Mutating a nanobody against a DUF551 domain-containing protein

A phenylalanine on a loop of the target, right beside a glutamate, is the most distinctive residue of this site. The target was a DUF551 domain-containing protein, possibly just one domain of it, and the binder was a nanobody (VHH). All structures and effects on binding described here are computed, so they are presumably reasonable guesses but were never measured.

Target sequence: MDKYVWHSVQDELPPSDAPMLILMVKHIYQNENDYERYMRLGFYAPAFGKRAWRDEFNDPLEHSDWYIVTHWTYAPEEPKET

Starting nanobody: QVQLVESGGGLVQAGDSLRLSCAASGRTSSILSLGWFRQAPGKERERVASIITFTDKTDYADSVKGRFTISRDNAKRTLYLQMNTLKPEDTAVYYCAAAARSGSVYWGQGTQVTVSS

Co-folded model of the target and the binder:
């Protein structure tokens, strides 16, 4: 069984032609110590500039300063077919 | 490669409930996310609800939270939208959408929902 290899966006960004990714999103509430983390689907499209993180339906994912992508990994492969 | 067919739309009264269905066929194993979108006349299409297929994590537009529920039945390859406490502003064509691992997005033909006061 393989585990996910998480990449920090501070260390490495995905290739611009990468397929759909699993993203770790940090949602900050009242202050920097009051947050939750969520897994989302999306991709990185640098042509959109500041809105480069896109969700799986190609809407901007980082829609506020309080909802930011922190990590990424490749989405799982398709299940084997019989 | 994926075909989506919506059903269950119609004309209902404000306060009523309605359940939409979306039957999926084709290479559905590559689908990572399913969603419901809607478009009212003269408005842009908006996301209503979505579900990630391998975690079942859901997301809802603020305008429908607490009233609508997305769910699915993998055995029937069917996505549902349970719509409760319908309001006239929910009137729209509702579309099913599927996002594949490849980045491809598939859309259904849409089903009309009309809520009269």
């Amino acid at each position: 069984m393989d585990k996910y290899v998480w990449h920090s966006v501070q260390d490495e960004l995905p290739p611009s032609d990468a397929p759909m990714l699993i993203l770790m999103v940090k949602h900050i509430y009242q202050n920097e110590n009051d947050y939750e983390r969520y897994m989302r689907l999306g991709f990185y499209a640098p042509a959109f500039g500041k809105r480069a993180w896109r969700d799986e339906f190609n809407d901007p994912l980082e829609h506020s300063d309080w909802y930011i992508v922190t990590h990424w990994t490749y989405a799982p492969e398709e299940p084997k077919e019989t | 490669q994926v075909q989506l067919v919506e059903s269950g739309g119609g004309l209902v009264q404000a306060g009523d409930s309605l359940r939409l269905s979306c039957a999926a066929s084709g290479r559905t194993s590559s689908i990572l996310s399913l969603g419901w979108f809607r478009q009212a006349p003269g408005k842009e299409r908006e996301r209503v609800a979505s579900i990630i297929t391998f975690t079942d994590k859901t997301d809802y537009a603020d305008s429908v939270k607490g009233r609508f529920t997305i769910s699915r039945d993998n055995a029937k390859r069917t996505l549902y939208l349970q719509m409760n406490t319908l309001k006239p502003e929910d009137t729209a064509v509702y579309y099913c959408a599927a996002a594949a691992r490849s980045g491809s997005v598939y859309w259904g033909q849409g089903t009309q929902v009309t809520v009269s006061s």

Residues are numbered sequentially along each chain, not by an antibody scheme. In the starting model, that phenylalanine, target F57, lay against binder S33, F37, A97, A99 and V105, while its neighbour E56 hydrogen-bonded to binder S33. The nanobody's binding loops also reached other patches: CDR1 met target M20, CDR2 met I22, L41 and P76, and CDR3 met M20 and A75 to E77. Each round mutated the parent, meaning the best design up to that point, and was compared with it.

Round 1. S33->M + V105->F underperformed the parent in silico. Binder S33 had hydrogen-bonded to target E56, and both it and binder V105 had touched target F57. The variant could not be placed reliably, so its contacts are unknown. Methionine lacks serine's hydroxyl and both replacements are bulkier, but either mutation could have been responsible.

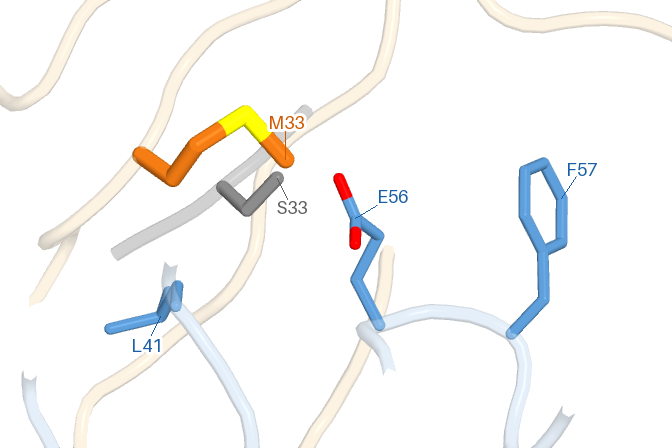
S33->M near target L41, E56 and F57, with the old side chain in gray, the new one in orange and target residues in blue. Here and below, any dashes link polar atoms that lie close in one sampled model; the text follows the consensus of the predictions, so the two can differ.

Round 2. F54->G scored below the parent. In CDR2, the ring of F54 had rested against target I22, L41 and P76, a nonpolar patch well suited to an aromatic side chain. Glycine offers nothing to cover that patch and makes a loop more flexible, which may explain why no dependable binding position emerged.

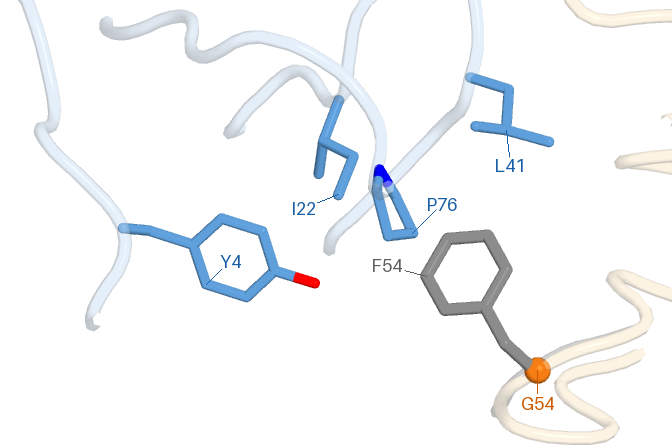
F54->G laid onto the parent's pose, with target Y4, I22, L41 and P76.

Round 3. I52->E + R101->Y underperformed in silico. Binder I52 had leaned on target L41. Binder R101 had paired backbone to backbone with target M20, hydrogen-bonded to the backbone of A75 and P76, and lain along A75 to E77. The new pose was uncertain. Glutamate is a poor partner for leucine, and tyrosine cannot reproduce arginine's spread of hydrogen-bond donors, so both were plausible causes.

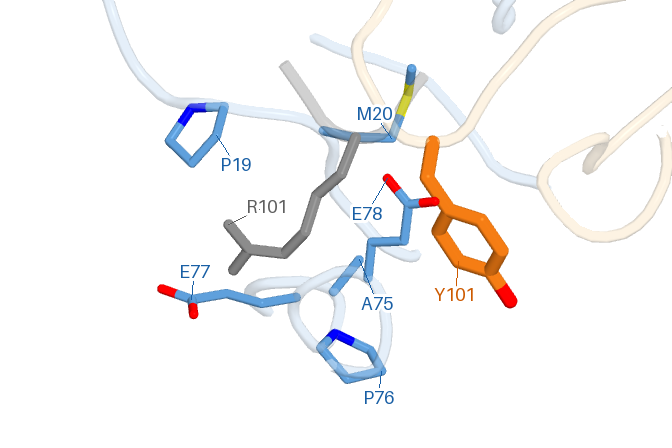
R101->Y with target P19, M20 and A75 to E78.

Round 4. G35->A + A100->V outperformed the parent in silico. Binder G35 had only grazed target F57, whereas A35 sat against the ring, although binder S33 lost its own contact with it. Binder position 100 brushed target M20 both before and after. The added methyl at 35 probably filled a small gap, but the pairing left the credit uncertain. Both mutations were carried forward.

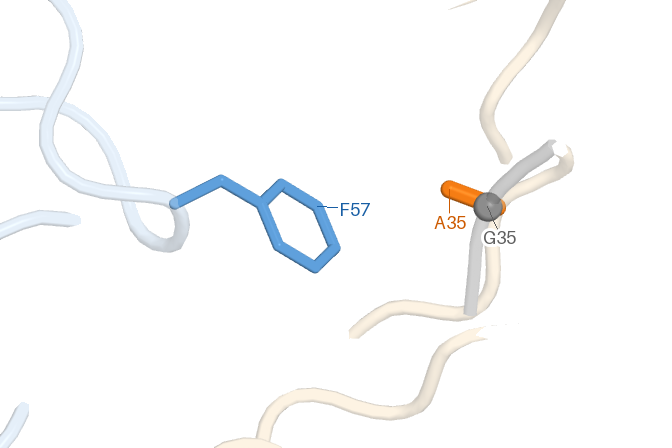
G35->A beside target F57.

Round 5. S33->W + I52->L scored far below the new parent, and the model found no trustworthy pose. Binder S33 had been hydrogen-bonded to target E56, and binder I52 had touched target L41. Tryptophan in place of a small polar residue was the more drastic change, though leucine's different branching could also have mattered.

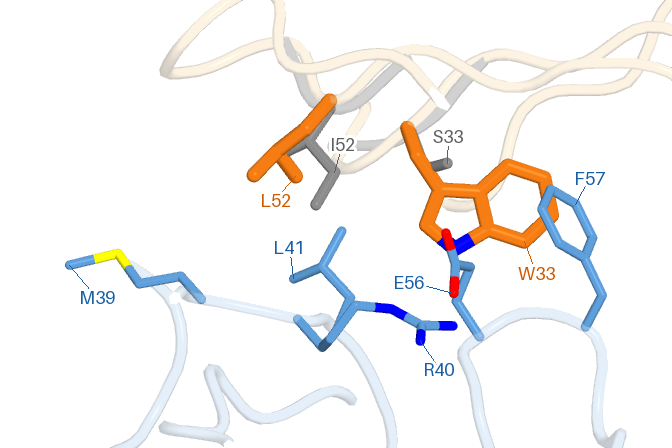
S33->W + I52->L laid onto the parent's pose, with target M39, R40, L41, E56 and F57.

Round 6. S33->A, on its own, underperformed in silico. Alanine is essentially serine without the hydroxyl, so crowding was an unlikely explanation. The variant's placement was unreliable, but the result suggested that the hydrogen bond from binder S33 to the carboxylate of target E56 was useful in itself.

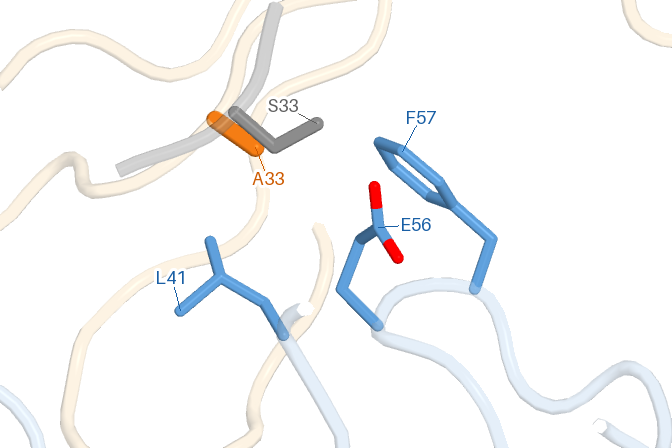
S33->A with target L41, E56 and F57.

Round 7. A99->H fell far below the parent's score. In CDR3, the methyl of A99 had nestled against target E56 and F57. Histidine can in principle bond to a glutamate or stack with a phenylalanine, but only if its ring has room. No credible pose appeared, suggesting that this space was too tight.

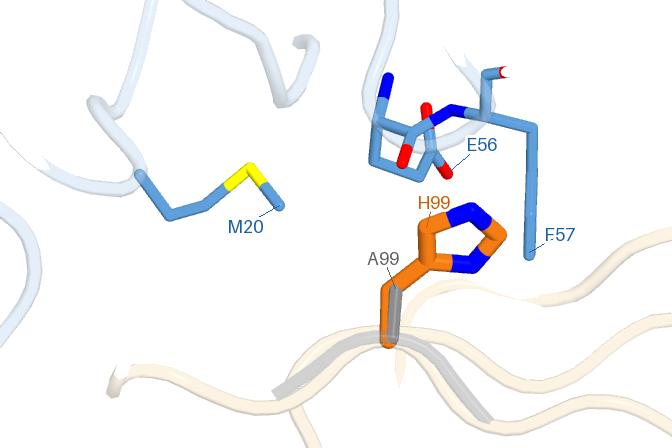
A99->H laid onto the parent's pose, with target M20, E56 and F57.

Round 8. A99->V also underperformed by a wide margin in silico, again without a settled pose. Valine kept alanine's nonpolar character and added just two methyl groups, branching close to the backbone. Together with histidine, it pointed to size as the likely problem next to target E56 and F57.

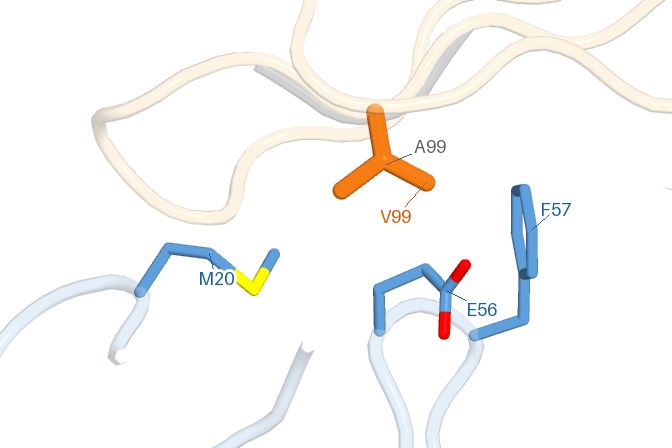
A99->V laid onto the parent's pose, with target M20, E56 and F57.

Round 9. S33->H scored far below the parent and left the binding position unresolved. Histidine can donate a hydrogen bond, as serine did to target E56, but from farther out and on a rigid ring. Since alanine had cost less, binder position 33 seemed to need both a hydroxyl and a small size.

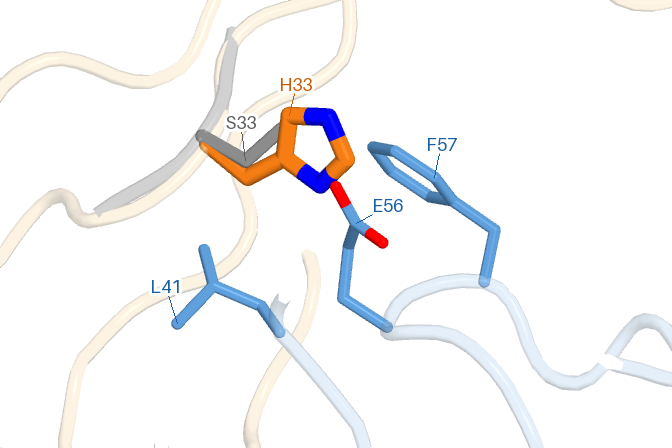
S33->H laid onto the parent's pose, with target L41, E56 and F57.

Round 10. G103->R scored above the parent. The glycine in CDR3 had only skimmed target M20. Arginine hydrogen-bonded to the backbone of target S16 and A18 and lay against P19, M20 and F43. Its long arm can cover nonpolar surface while its tip donates to backbone carbonyls, which probably explained the gain. Elsewhere, binder S29 gained a hydrogen bond to target E78, binder S33 touched target F57 again, and binder R101 reached target P19. The mutation was kept.

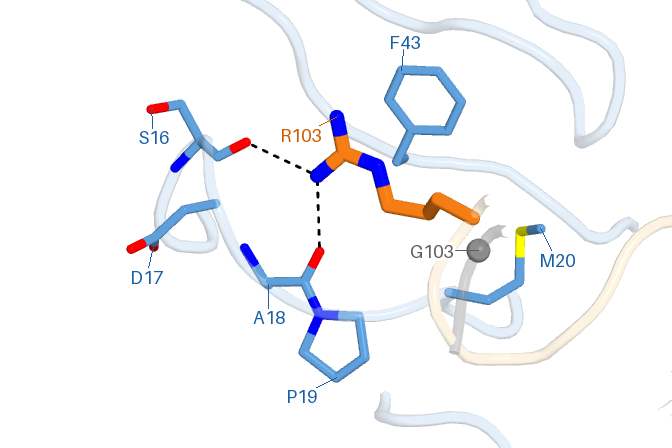
G103->R with target S16 to M20 and F43.

Round 11. L32->R + V100->L underperformed the updated parent heavily in silico. Binder L32 had rested on target M20, with binder V100 at the fringe of the same methionine. The variant had no reliable placement. A charge at this nonpolar contact may have been costly, or the longer leucine at 100 may have crowded CDR3.

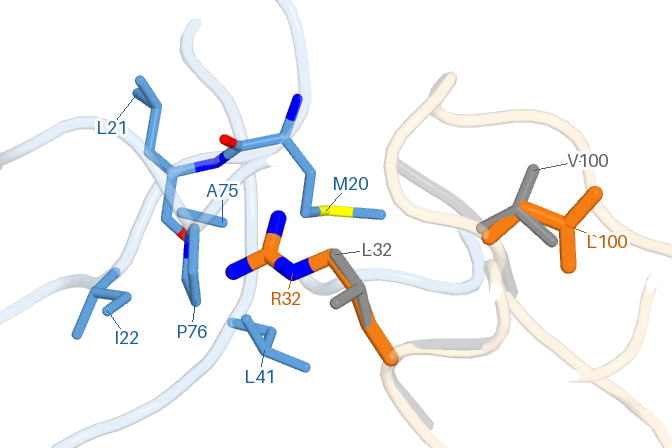
L32->R + V100->L laid onto the parent's pose, with target M20, L21, I22, L41, A75 and P76.

Round 12. I52->H + R103->Y scored well below the parent, with no dependable pose. Histidine put a polar ring where binder I52 had met target L41. Tyrosine at 103 might have covered target P19, M20 and F43, but was unlikely to match arginine's bonds to the backbone of S16 and A18. The two effects could not be separated.

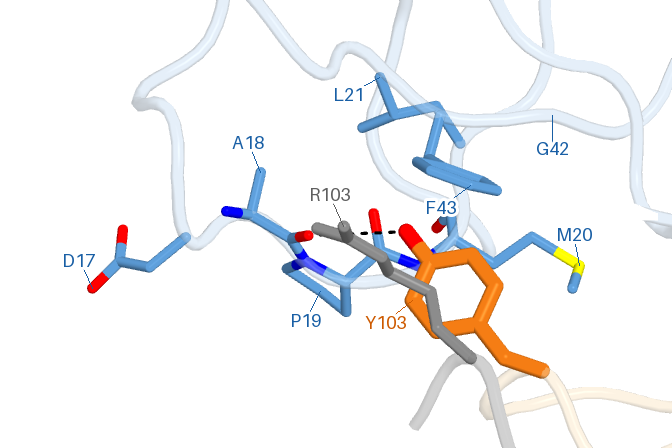
R103->Y with target D17 to L21, G42 and F43.

Round 13. S29->N + A99->Y underperformed greatly in silico. Binder S29 had hydrogen-bonded to target E78, which asparagine could conceivably do too. Tyrosine, however, was bigger than either residue already tried in place of binder A99. Crowding against target E56 and F57 was the likelier cause, though the pose was too uncertain to show it.

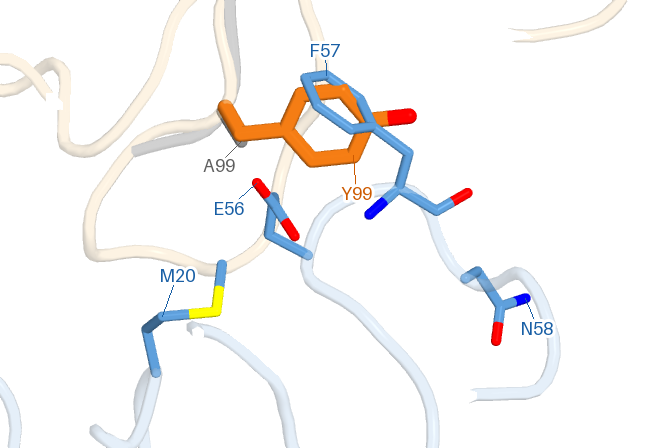
A99->Y laid onto the parent's pose, with target M20, E56, F57 and N58.

Round 14. A99->Y + V105->I likewise scored far below the parent and could not be positioned with confidence. Both mutations enlarged binder side chains that had touched target F57. The tyrosine, shared with the previous round, was the main suspect, so little could be learned about isoleucine at 105.

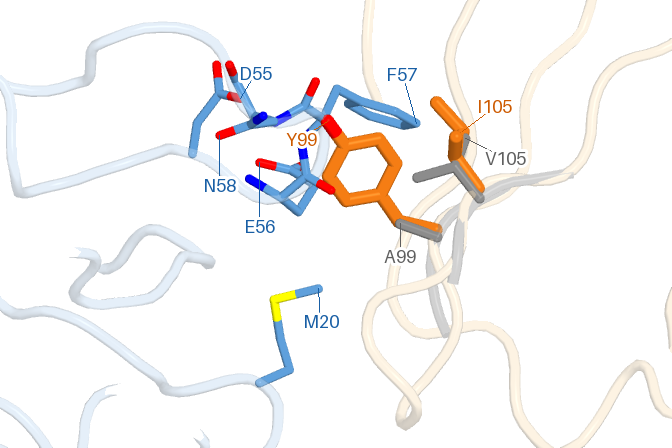
A99->Y + V105->I laid onto the parent's pose, with target M20 and D55 to N58.

Round 15. F54->K + R101->Y underperformed by a large margin in silico. In this parent, binder F54 covered target I22 and L41, and binder R101 added a salt bridge with target E77 to its backbone bonds. The pair put a charge on a nonpolar patch and removed one beside an acidic residue. Either could have accounted for the drop, and no reliable pose was available to decide.

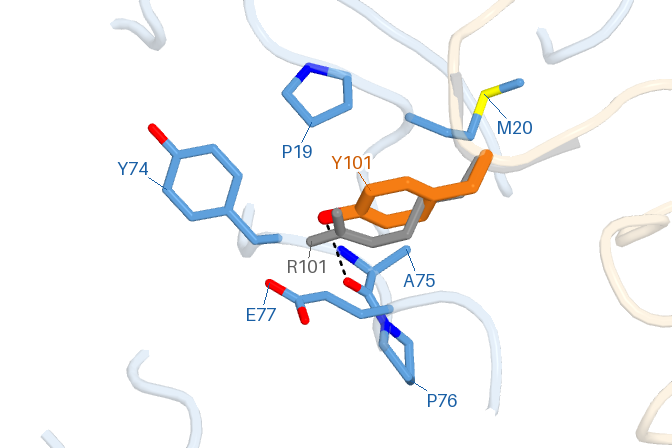
R101->Y with target P19, M20 and Y74 to E77.

Round 16. S33->A + A35->G scored below the parent, this time with contacts that could be read. Binder A33 still touched target E56 and F57 but made no hydrogen bond, and binder G35 again only grazed F57. Binder R47 gained contact with F57, while binder R101 slipped off target P19 and P76, and binder R103 off target M20. This fitted the proposed roles of the hydroxyl at 33 and the methyl at 35, without isolating either.

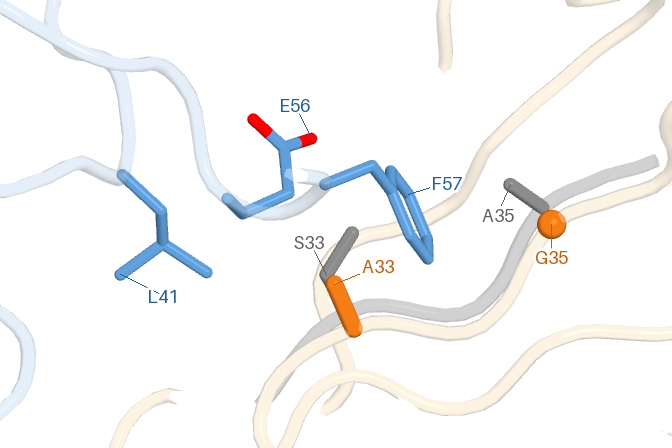
S33->A + A35->G with target L41, E56 and F57.

Round 17. R101->K + R103->E came in far below the parent's score, with its placement in doubt. Both CDR3 arginines had hydrogen-bonded to target backbone, R101 at A75 and P76 and R103 at S16 and A18. Lysine keeps the charge but has a smaller bonding tip. Glutamate cannot normally donate to carbonyls and might be repelled by nearby target D17.

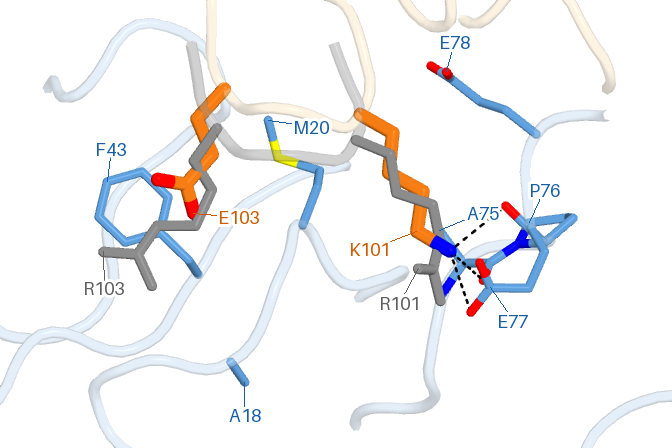
R101->K + R103->E with target A18, M20, F43 and A75 to E78.

Round 18. K57->I + V105->T outperformed the parent in silico. Binder K57, in CDR2, had brushed target Y38, and the isoleucine brushed target M39 instead. Binder T105, similar in shape to valine, stayed against target F57. The backbone of binder S30 gained a hydrogen bond to target E78 and binder W107 reached target F57, while binder S33 lost touch with that ring. These small shifts did not clearly explain the gain or assign it to either mutation. Both were carried forward.

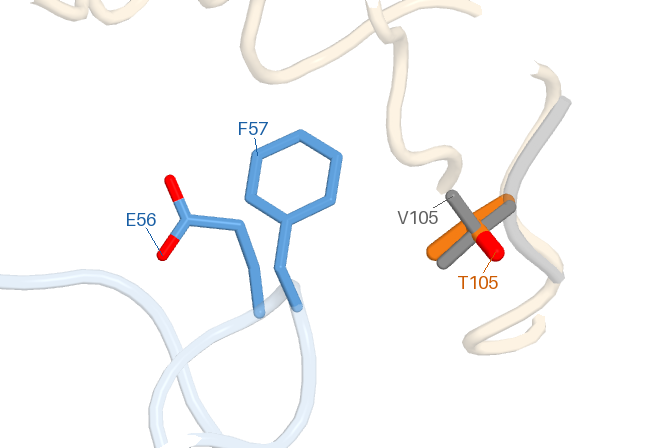
V105->T with target E56 and F57.

Round 19. S29->R + R101->K underperformed that new parent in silico. Binder R29 gave up serine's hydrogen bond to target E78 and only skimmed E78 and E81, despite their opposite charge. Binder K101 kept the backbone pairing with target M20 and the bond to P76, but lost the bond to A75 and the close fit against P19, P76 and E77. Positive charge alone seemed insufficient, though the loss could not be divided between the two.

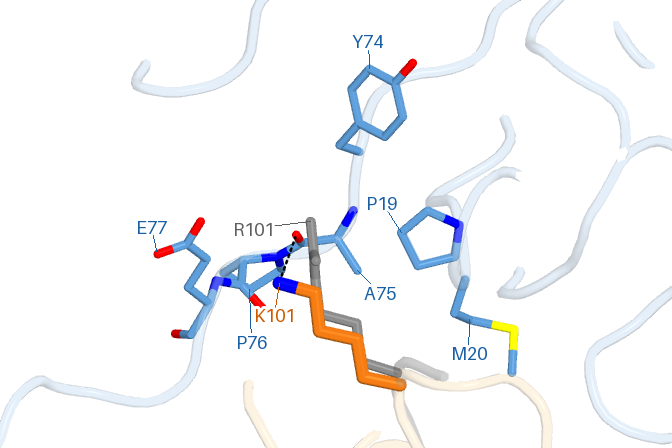
R101->K with target P19, M20 and Y74 to E77.

The best design overall came from round 18 and carried G35->A + K57->I + A100->V + G103->R + V105->T. It scored far above the starting nanobody, and its interface was predicted with confidence.

Final nanobody: QVQLVESGGGLVQAGDSLRLSCAASGRTSSILSLAWFRQAPGKERERVASIITFTDITDYADSVKGRFTISRDNAKRTLYLQMNTLKPEDTAVYYCAAAVRSRSTYWGQGTQVTVSS

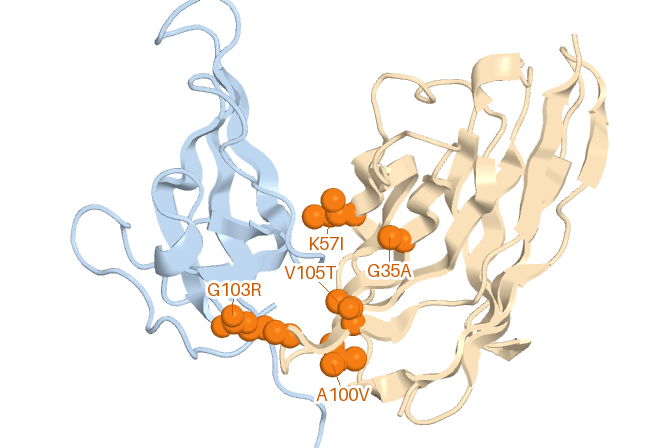
The final complex, with the target in pale blue, the binder in pale orange and side chains that differ from the start as orange spheres.

The predictions favor a binder that surrounds target F57 closely, with small side chains at A35, A97, A99 and T105 and framework rings at F37 and W107. Beside it, target E56 appears to want the small hydroxyl of binder S33. The nonpolar surface formed by target M20, I22, L41 and P76 suits binder L32, I52 and F54, although only F54 was tested alone.

The models also favor arginine at binder 101 and 103, where a long side chain can lie along the target and bond to its backbone, at A75 and P76 for the first and S16 and A18 for the second. Acidic target residues supplied further partners in the final model: E78 for binder R27, S29 and S30, and D55 and E56 for binder R47, which nevertheless remained near the like charge of target R40. For predicted binding, the clearest things to avoid are anything larger than alanine at 99, bulk or loss of the hydroxyl at 33, and loss of the ring at 54. Paired mutations also argue, less firmly, against charges on the nonpolar patch and against replacing either CDR3 arginine.